# Side-chain changes in a minibinder against the phosphate-binding protein PstS

The surface covered by the binder on PstS, a periplasmic phosphate-binding protein from Enterobacteriaceae, comprised an exposed strand edge, a neighbouring helical face and a more polar patch to one side. The 65-residue binder paired its second strand with that edge, laid its third helix against the helical face and reached the polar patch with a loop. All structures and outcomes here were predicted by computation, not measured, and real binding may differ.

Target sequence: MIYTPFAREAFVFIVNADNPVNSLTEQQVRDIFSGAITNWRTVGGNDQEIQTWQRPEDSGSQTVMQSQVMKNVRMISPQETEVASMMEGMIKVVAEYRNTNNAIGYTFRYYATQMNDDKNIKLLAINGIAPTAENIRNGKYPYIVDAFMVTRENTTSETQKIVGVVFNAAGTEFGGRCRLCPDV

Starting binder sequence: ELLRFLDKDFFYQDPDGRIYFAIDAPDIDADEIERKADSGQFEAFGPILREVAKTIREIREERKQ

Computed backbone of the complex, before any changes:
Amino acid sequence: MIYTPFAREAFVFIVNADNPVNSLTEQQVRDIFSGAITNWRTVGGNDQEIQTWQRPEDSGSQTVMQSQVMKNVRMISPQETEVASMMEGMIKVVAEYRNTNNAIGYTFRYYATQMNDDKNIKLLAINGIAPTAENIRNGKYPYIVDAFMVTRENTTSETQKIVGVVFNAAGTEFGGRCRLCPDV
Amino acid sequence: ELLRFLDKDFFYQDPDGRIYFAIDAPDIDADEIERKADSGQFEAFGPILREVAKTIREIREERKQ
Repeated sequence: MIYTPFAREAFVFIVNADNPVNSLTEQQVRDIFSGAITNWRTVGGNDQEIQTWQRPEDSGSQTVMQSQVMKNVRMISPQETEVASMMEGMIKVVAEYRNTNNAIGYTFRYYATQMNDDKNIKLLAINGIAPTAENIRNGKYPYIVDAFMVTRENTTSETQKIVGVVFNAAGTEFGGRCRLCPDV
Repeated sequence: ELLRFLDKDFFYQDPDGRIYFAIDAPDIDADEIERKADSGQFEAFGPILREVAKTIREIREERKQ
């Protein structure tokens, strides 16, 4: 089996653009989503209760949240109304929860940059490292998701054409050149 | 475990969140790929997988001619 990397994506935390918090440590993220930190003032923000939003248990976002962010730390059990079943819904609740600017959610960077035309959200830095294309490419941003194509060693012309489509689409969909394309 | 999914499914996400696409699997179902992309199962990779499904259909349609 040949494992060919074709994309590297960031898993990001989003808040309302008017929330004064711009960065969290990895421990602060865990403490927020475990319920150990419940007020934005504890992390340098306003005196407001934090409203956490989660993705469904079976989503790829939730798998990343458990494995890379929370690890062995248990997440808050969300109310049904605190689960965004669609990724567009996650962006909307963070953008439009304007009574207190107190929501935090998570998504892949692709959704946060491609589906947020009104710019009512911002992406948090983690450990002071913003999830920019450069910080994703060089590995400074901590929450990275790698994607691979898996092929057998003797590939067909059909498979090679599909590989080319994946590389071309990955370069387009993730902000330009493929981050993990092999050097040929 | 990964080999089992690659023989039966197109897509696998490991416990660390890494994503794998078995594009050399026989009998890849382009309609199933597109349905899963439309439901959001592929997350940020949905648009890429829609292009893969289109390419598979084009290749198979040309082979019928």

Each design was made by changing binder residues in the best design so far, initially the starting sequence.

## Ile19 to Leu and Tyr20 to Leu

In the binder's second strand, Ile19 packed against target Val145 and Ala147, and Tyr20 against target Tyr3, Phe148 and Val150. Introduced together, the leucines gave a lower predicted affinity and were dropped. Both kept those partners, but leucine may suit a strand less well than a β-branched or aromatic residue.

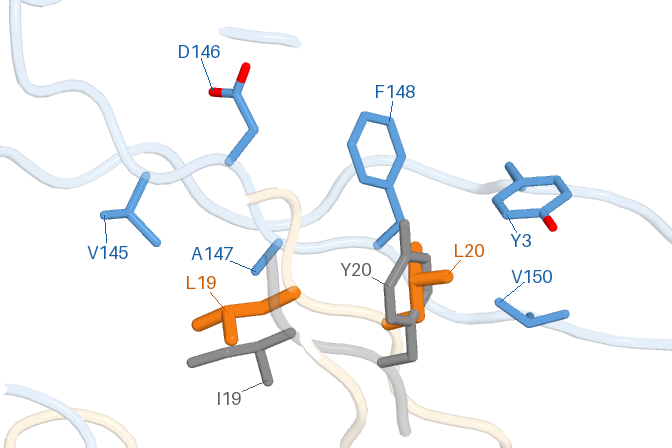
Ile19 to Leu and Tyr20 to Leu near target Tyr3, Ala147 and Phe148, with old side chains gray, new ones orange and target residues blue. Dashes in these pictures mark polar contacts in a single prediction; the description keeps to bonds found in a majority of the models.

## Asp16 to Tyr, Arg18 to Tyr, Ala44 to Phe and Phe45 to Val

Asp16 made backbone hydrogen bonds to target Ser67 and Gln68, and Arg18 touched target Phe148. Loop residue Ala44 met target Phe108, Tyr110 and Tyr111, while Phe45 met target Phe6, Ala147 and Phe174. The variant was predicted to perform on par with the starting design, which was retained. Phe44 took over target Ala147 and Phe174, so one ring may have compensated for the other.

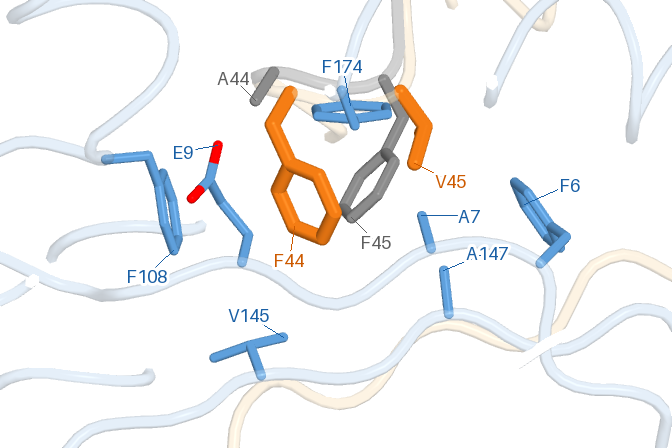
Ala44 to Phe and Phe45 to Val near target Phe6, Phe108, Ala147 and Phe174.

## Leu3 to Glu, Tyr20 to Trp, Phe21 to Ile and Ala22 to Leu

Leu3 touched target Met1. Along the strand, Tyr20 covered target Tyr3, Phe148 and Val150, Phe21 met target Phe6, and Ala22 only grazed target Val150. The changes conferred improved predicted binding and were carried forward. Leu22 now packed against target Val150, and the other positions kept their partners. Fuller hydrophobic coverage may have helped, although no change was tested alone.

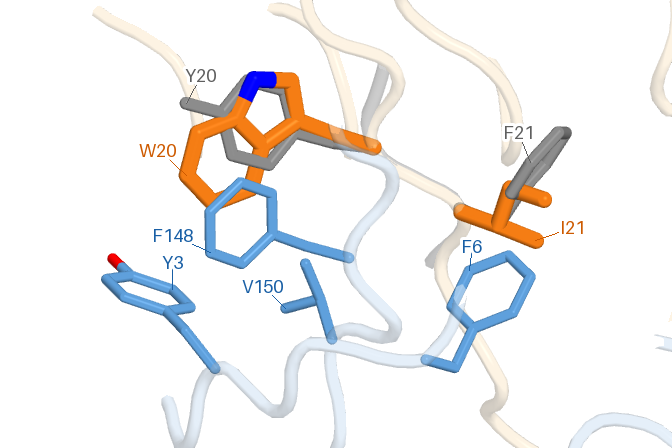
Phe21 to Ile and Tyr20 to Trp near target Tyr3, Phe6, Phe148 and Val150.

## Ile21 to Tyr and Glu43 to Ile

Ile21 packed against target Phe6. Glu43, in the loop, formed a salt bridge with target Arg55 and hydrogen bonds with target Gly60 and Ser61. This variant was expected to fall short of the best design so far and was discarded. Tyr21 additionally reached target Met149 and Val166, but Ile43 kept only a backbone bond to target Tyr111. Losing a carboxylate well matched to the polar patch was a plausible cause.

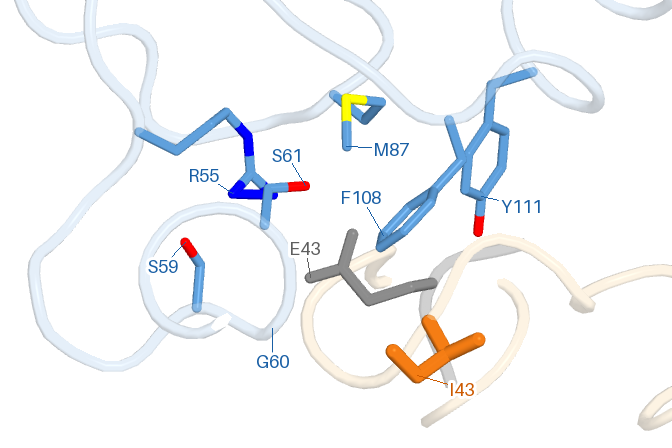
Glu43 to Ile near target Arg55, Gly60, Ser61 and Tyr111.

## Trp20 to Glu and Ala44 to Ile

Trp20 lay over target Tyr3, Phe148 and Val150, and Ala44 against target Phe108 and Tyr110. Modelled affinity was compromised, and neither change was kept. Although Ile44 gained contacts, including target Phe174, Glu20 lost target Phe148 and brought a charge onto a hydrophobic surface, which probably cost more.

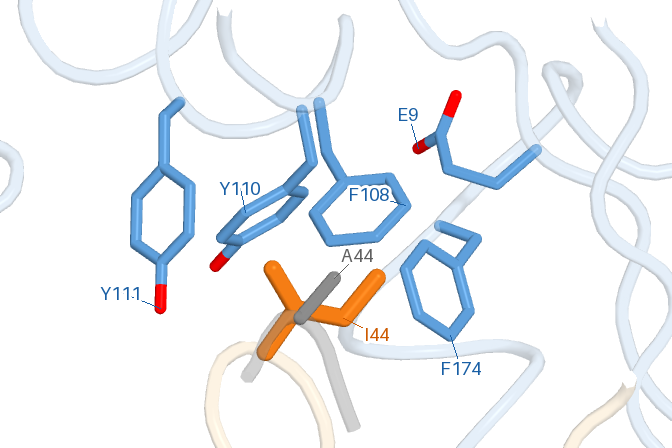
Ala44 to Ile near target Glu9, Phe108, Tyr110, Tyr111 and Phe174.

## Ile28 to Ala and Phe45 to Ile

Loop residue Ile28 brushed target Ile162, and Phe45 rested on target Ala147. The variant performed about as well as the best design so far in the prediction and was not adopted. Ala28 made no lasting contact, and Ile45 met target Phe6 instead, suggesting that position 45 could accept another hydrophobic side chain.

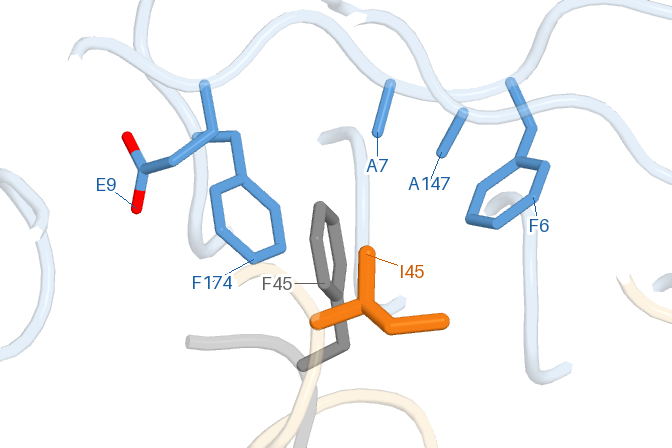
Phe45 to Ile near target Phe6, Ala147 and Phe174.

## Glu3 to Leu, Gln13 to Leu, Ile19 to Val and Ile21 to Phe

Glu3 touched target Met1, while Gln13, in the first strand, touched target Thr63 and hydrogen-bonded to the backbone of target Gly60. Ile19 and Ile21 met target Ala147 and Phe6, respectively. The set conferred diminished predicted binding and was dropped. Strand pairing survived, but Leu13 could not make the hydrogen bond, one of several possible causes.

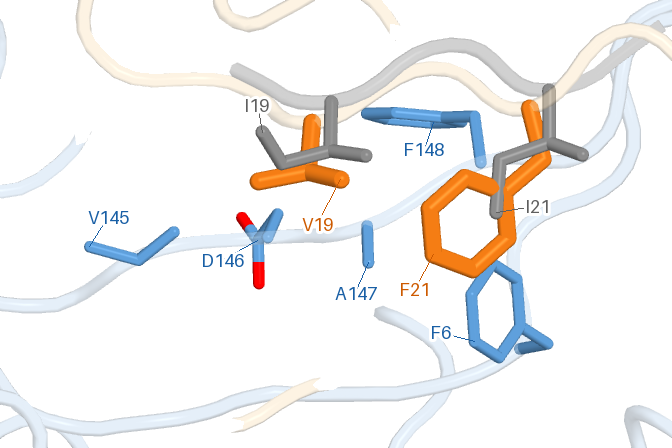
Ile21 to Phe and Ile19 to Val near target Phe6, Asp146, Ala147 and Phe148.

## Leu6 to Ile and Ala25 to Lys

Leu6, in the first helix, packed against target Val150. Loop residue Ala25 touched target Glu158 and made a backbone bond to target Thr159. The variant was expected to equal the best design so far, which remained in place. Ile6 preserved the packing. Lys25 had no stable partner, but new hydrogen bonds from binder Asp24 to target Arg152 and Thr159 may have compensated.

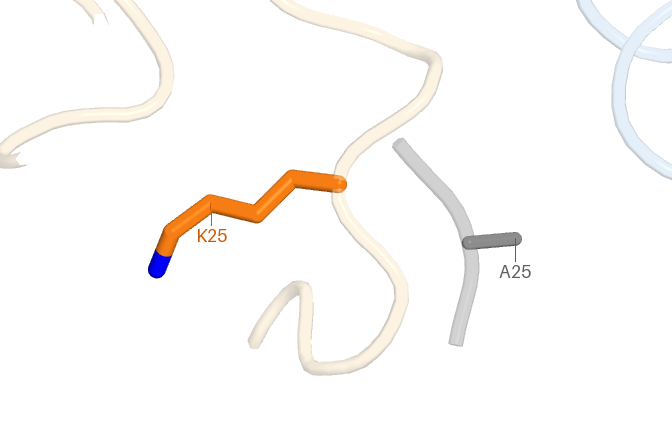
Ala25 to Lys, with the old binder laid onto the new pose and no target residue close enough to be drawn.

## Ile23 to Val and Thr55 to Gln

Just beyond the second strand, Ile23 packed against target Met149, Thr159 and Ile162. Thr55, in the third helix, touched target Val165. Predicted affinity improved, and both changes were carried forward. Val23 retained target Met149 and Ile162, while the longer Gln55 added a hydrogen bond to target Asn168. Either that bond or an easier fit at position 23 could have contributed.

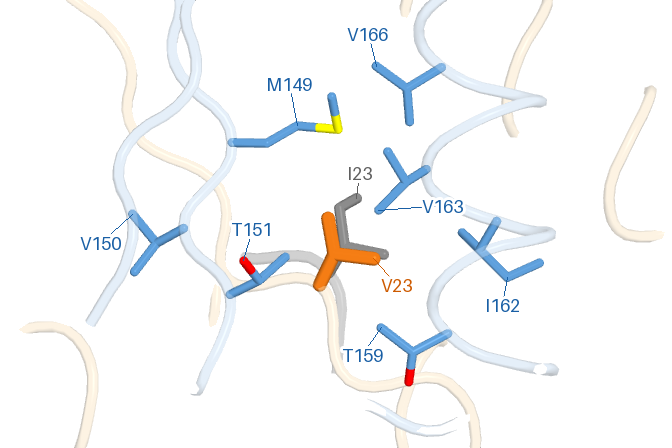
Ile23 to Val near target Met149, Val150, Thr159 and Ile162.

## Arg18 to Lys, Val23 to Glu, Pro26 to Val and Val52 to Ser

Arg18 only skimmed the target strand, and Pro26 had no steady contact. Val23 packed against target Met149 and Ile162, and helix residue Val52 against target Val165 and Val166. The variant was predicted to perform far worse than the best design so far and was discarded. Glu23 lost both packing partners, and Ser52 lost target Val165. Polar groups probably suited these hydrophobic sites poorly.

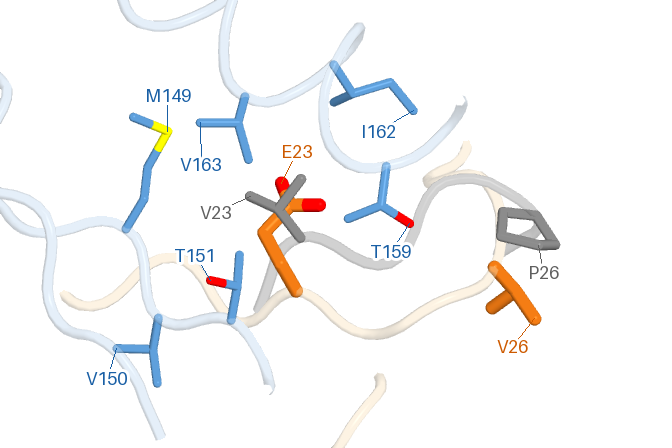
Val23 to Glu and Pro26 to Val near target Met149, Thr151, Thr159 and Ile162.

## Gln55 to Asn and Ile56 to Leu

Gln55 touched target Val165 and hydrogen-bonded to target Asn168, while Ile56 met target Ile162. The changes diminished modelled binding and were not kept. Both residues still packed as before, but the hydrogen bond disappeared, presumably because asparagine was too short.

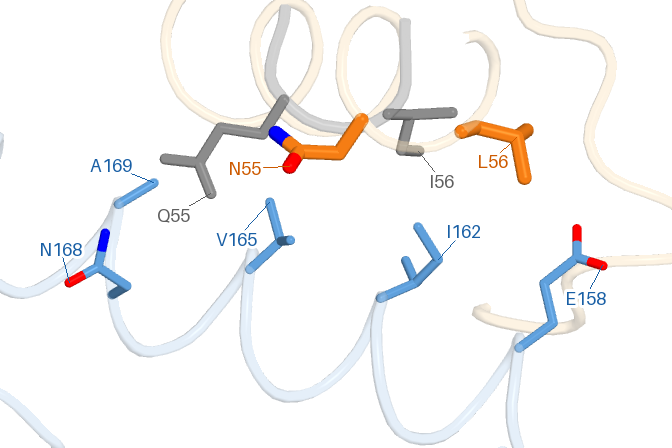
Gln55 to Asn and Ile56 to Leu near target Ile162, Val165 and Asn168.

## Gln13 to Arg and Ala25 to Tyr

Gln13 touched target Thr63, and Ala25 sat against target Glu158 and Thr159. This variant was expected to bind less well than the best design so far and was dropped. Arg13 added target Gly60, and Tyr25 exchanged target Thr159 for Ile162. The salt bridge from binder Glu43 to target Arg55 was also lost, perhaps because the bulkier residues shifted the pose.

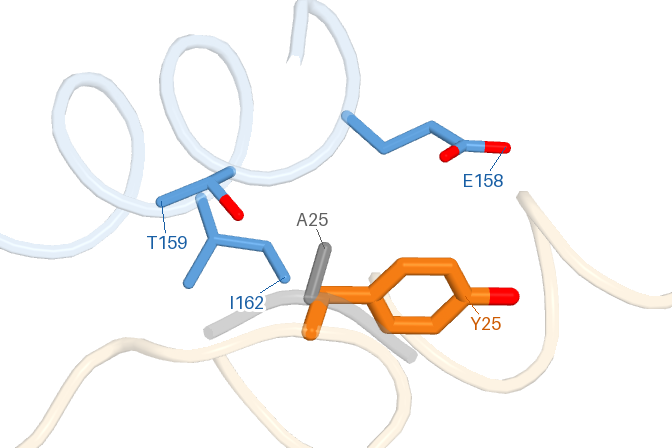
Ala25 to Tyr near target Glu158, Thr159 and Ile162.

## Asp16 to Leu and Gly40 to Ala

Both loop residues bound through their backbones, Asp16 to target Gln68 and Gly40 to target Gly60. The pair gave a higher predicted affinity and was carried forward. Both hydrogen bonds persisted, and Ala40 added packing against target Ser59. Its methyl group may have filled a gap or steadied the loop, though a contribution from Leu16 could not be excluded.

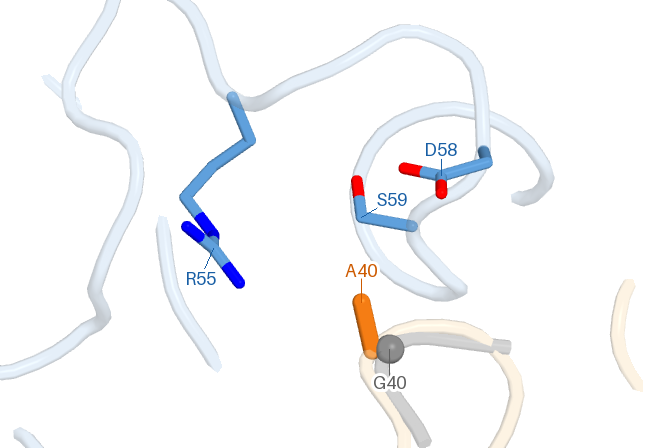
Gly40 to Ala near target Arg55, Asp58 and Ser59.

## Leu2 to Arg, Leu22 to His, Phe45 to Thr and Ile59 to Phe

Leu2, Leu22 and Ile59 packed against target Tyr3, Val150 and Lys161, respectively. Phe45 by now spanned target Ala7 to Glu9 and Val145 to Ala147. The variant performed far worse than the best design so far in the prediction and was discarded. Thr45 made almost no contact, and Arg2 lay near the like-charged target Arg152. Lost packing and repulsion probably outweighed the extra contacts of Phe59.

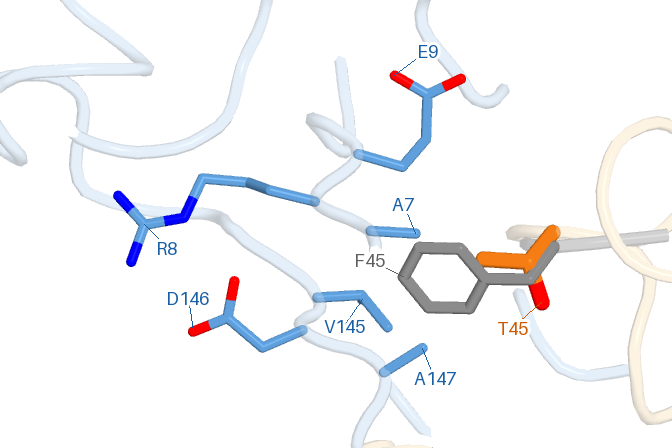
Phe45 to Thr near target Ala7, Arg8, Glu9, Val145 and Ala147.

## Arg18 to Asn and Glu51 to Ala

Arg18 touched target Phe148. Glu51, in the third helix, touched target Ala169 and lay near the like-charged target Glu173. The changes left predicted binding essentially unaltered and were not adopted. Asn18 gained a hydrogen bond to the backbone of target Asp146, and Ala51 removed the charge pairing, but these sites were perhaps too exposed to matter.

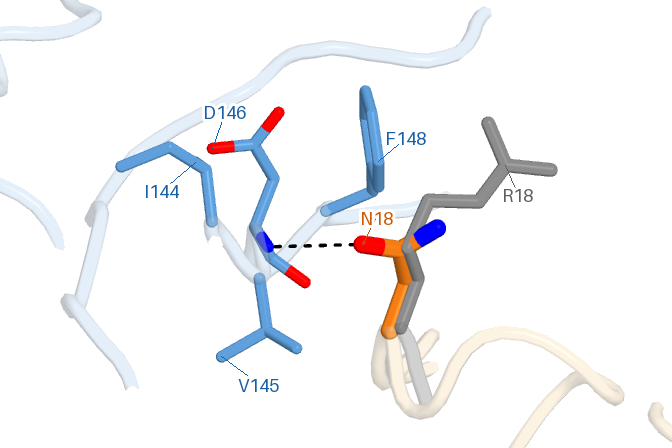
Arg18 to Asn near target Val145, Asp146 and Phe148.

## Val23 to Tyr and Phe45 to His

Val23 met target Met149 and Ile162, and Phe45 lay across the target strands around Ala7 and Ala147. The variant was expected to fall far short of the best design so far and was dropped. Both residues kept their partners, Tyr23 added target Val166, and His45 bonded to the backbone of target Val145. The contacts did not explain the loss, although crowding or burial of polar groups was possible.

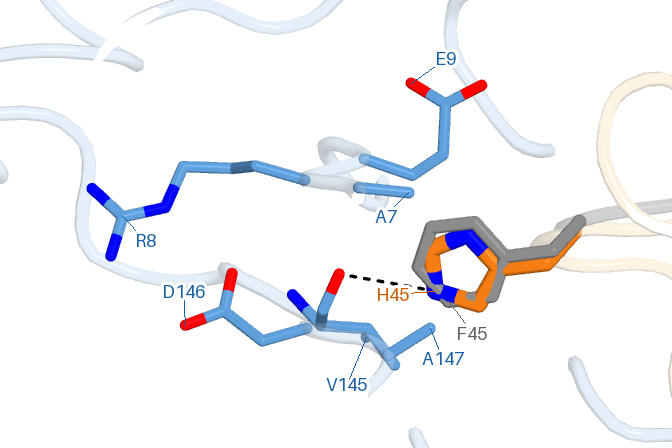
Phe45 to His near target Ala7, Glu9, Val145 and Ala147.

## Gln13 to Leu and Val23 to Ser

Gln13 rested on target Thr63, and Val23 on target Met149 and Ile162. Predicted affinity was severely compromised, and neither change was kept. Leu13 lost contact, while Ser23 retained only backbone pairing with target Val150. Serine was probably too small and polar to fill the hydrophobic site.

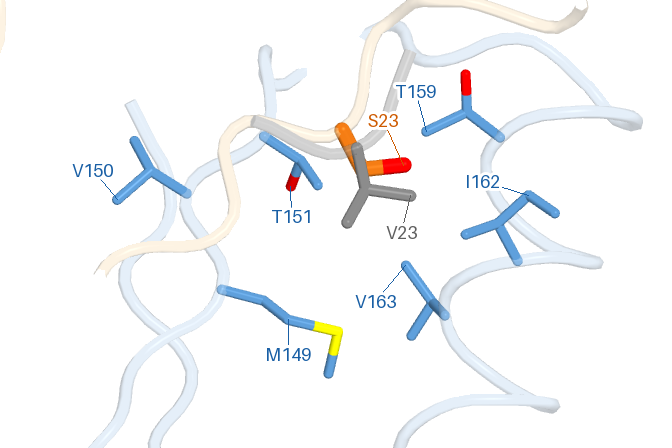
Val23 to Ser near target Met149, Val150 and Ile162.

## Ala44 to Phe and Gly46 to Tyr

Ala44 packed against target Phe108, and Gly46, at the start of the third helix, grazed target Tyr111. The variant was predicted to perform far worse than the best design so far and was discarded. Phe44 added target Glu9 and Phe174, whereas Tyr46 gained nothing. Because Phe44 had been tolerated beside Val45, crowding next to Phe45 or loss of the flexible glycine may have been responsible.

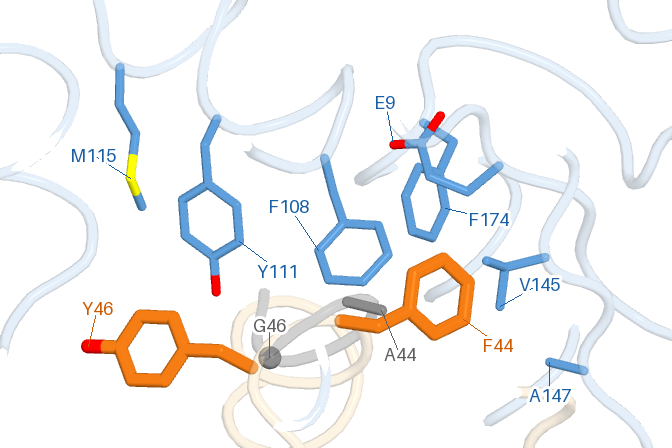
Ala44 to Phe and Gly46 to Tyr near target Glu9, Phe108, Tyr111 and Phe174.

## The best design and what the predictions favored

The best design overall combined Leu3 to Glu, Asp16 to Leu, Tyr20 to Trp, Phe21 to Ile, Ala22 to Leu, Ile23 to Val, Gly40 to Ala and Thr55 to Gln. It was predicted to bind far better than the starting design, with a confidently modelled interface.

Final binder sequence: ELERFLDKDFFYQDPLGRIWILVDAPDIDADEIERKADSAQFEAFGPILREVAKQIREIREERKQ

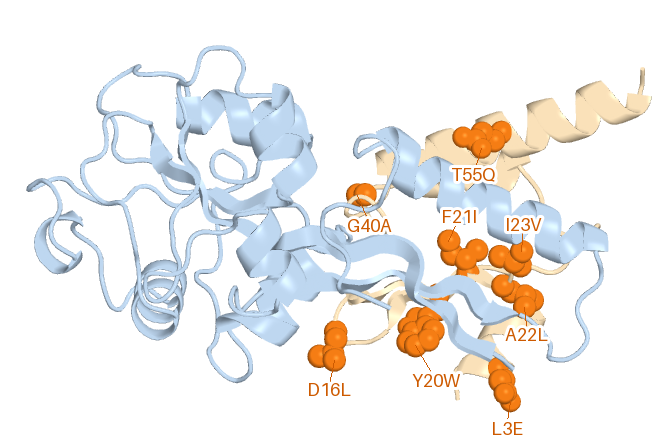
The final complex, with the target pale blue, the binder pale orange and side chains that differ from the start shown as orange spheres.

Because changes came in groups, the preferences at single positions remained inferences. The predictions favored backbone pairing of binder positions 19, 21 and 23 with target Asp146, Phe148 and Val150. They favored isoleucine at 19 and 21, a large aromatic at 20 over target Tyr3 and Phe148, and leucine at 22. At binder position 23, they favored a compact, branched hydrophobic residue against target Met149 and Ile162.

In the binder loop, the predictions favored alanine at 40, glutamate at 43 facing target Arg55 and Ser61, and a hydrophobic residue at 45. In the third helix, they favored aliphatic residues at 52 and 56, with glutamine at 55 reaching target Asn168. They disfavored designs with polar or bulky residues at binder position 23, polar residues at 45, replacements of Gln13, added bulk on both sides of Phe45, or a positive charge beside target Arg152.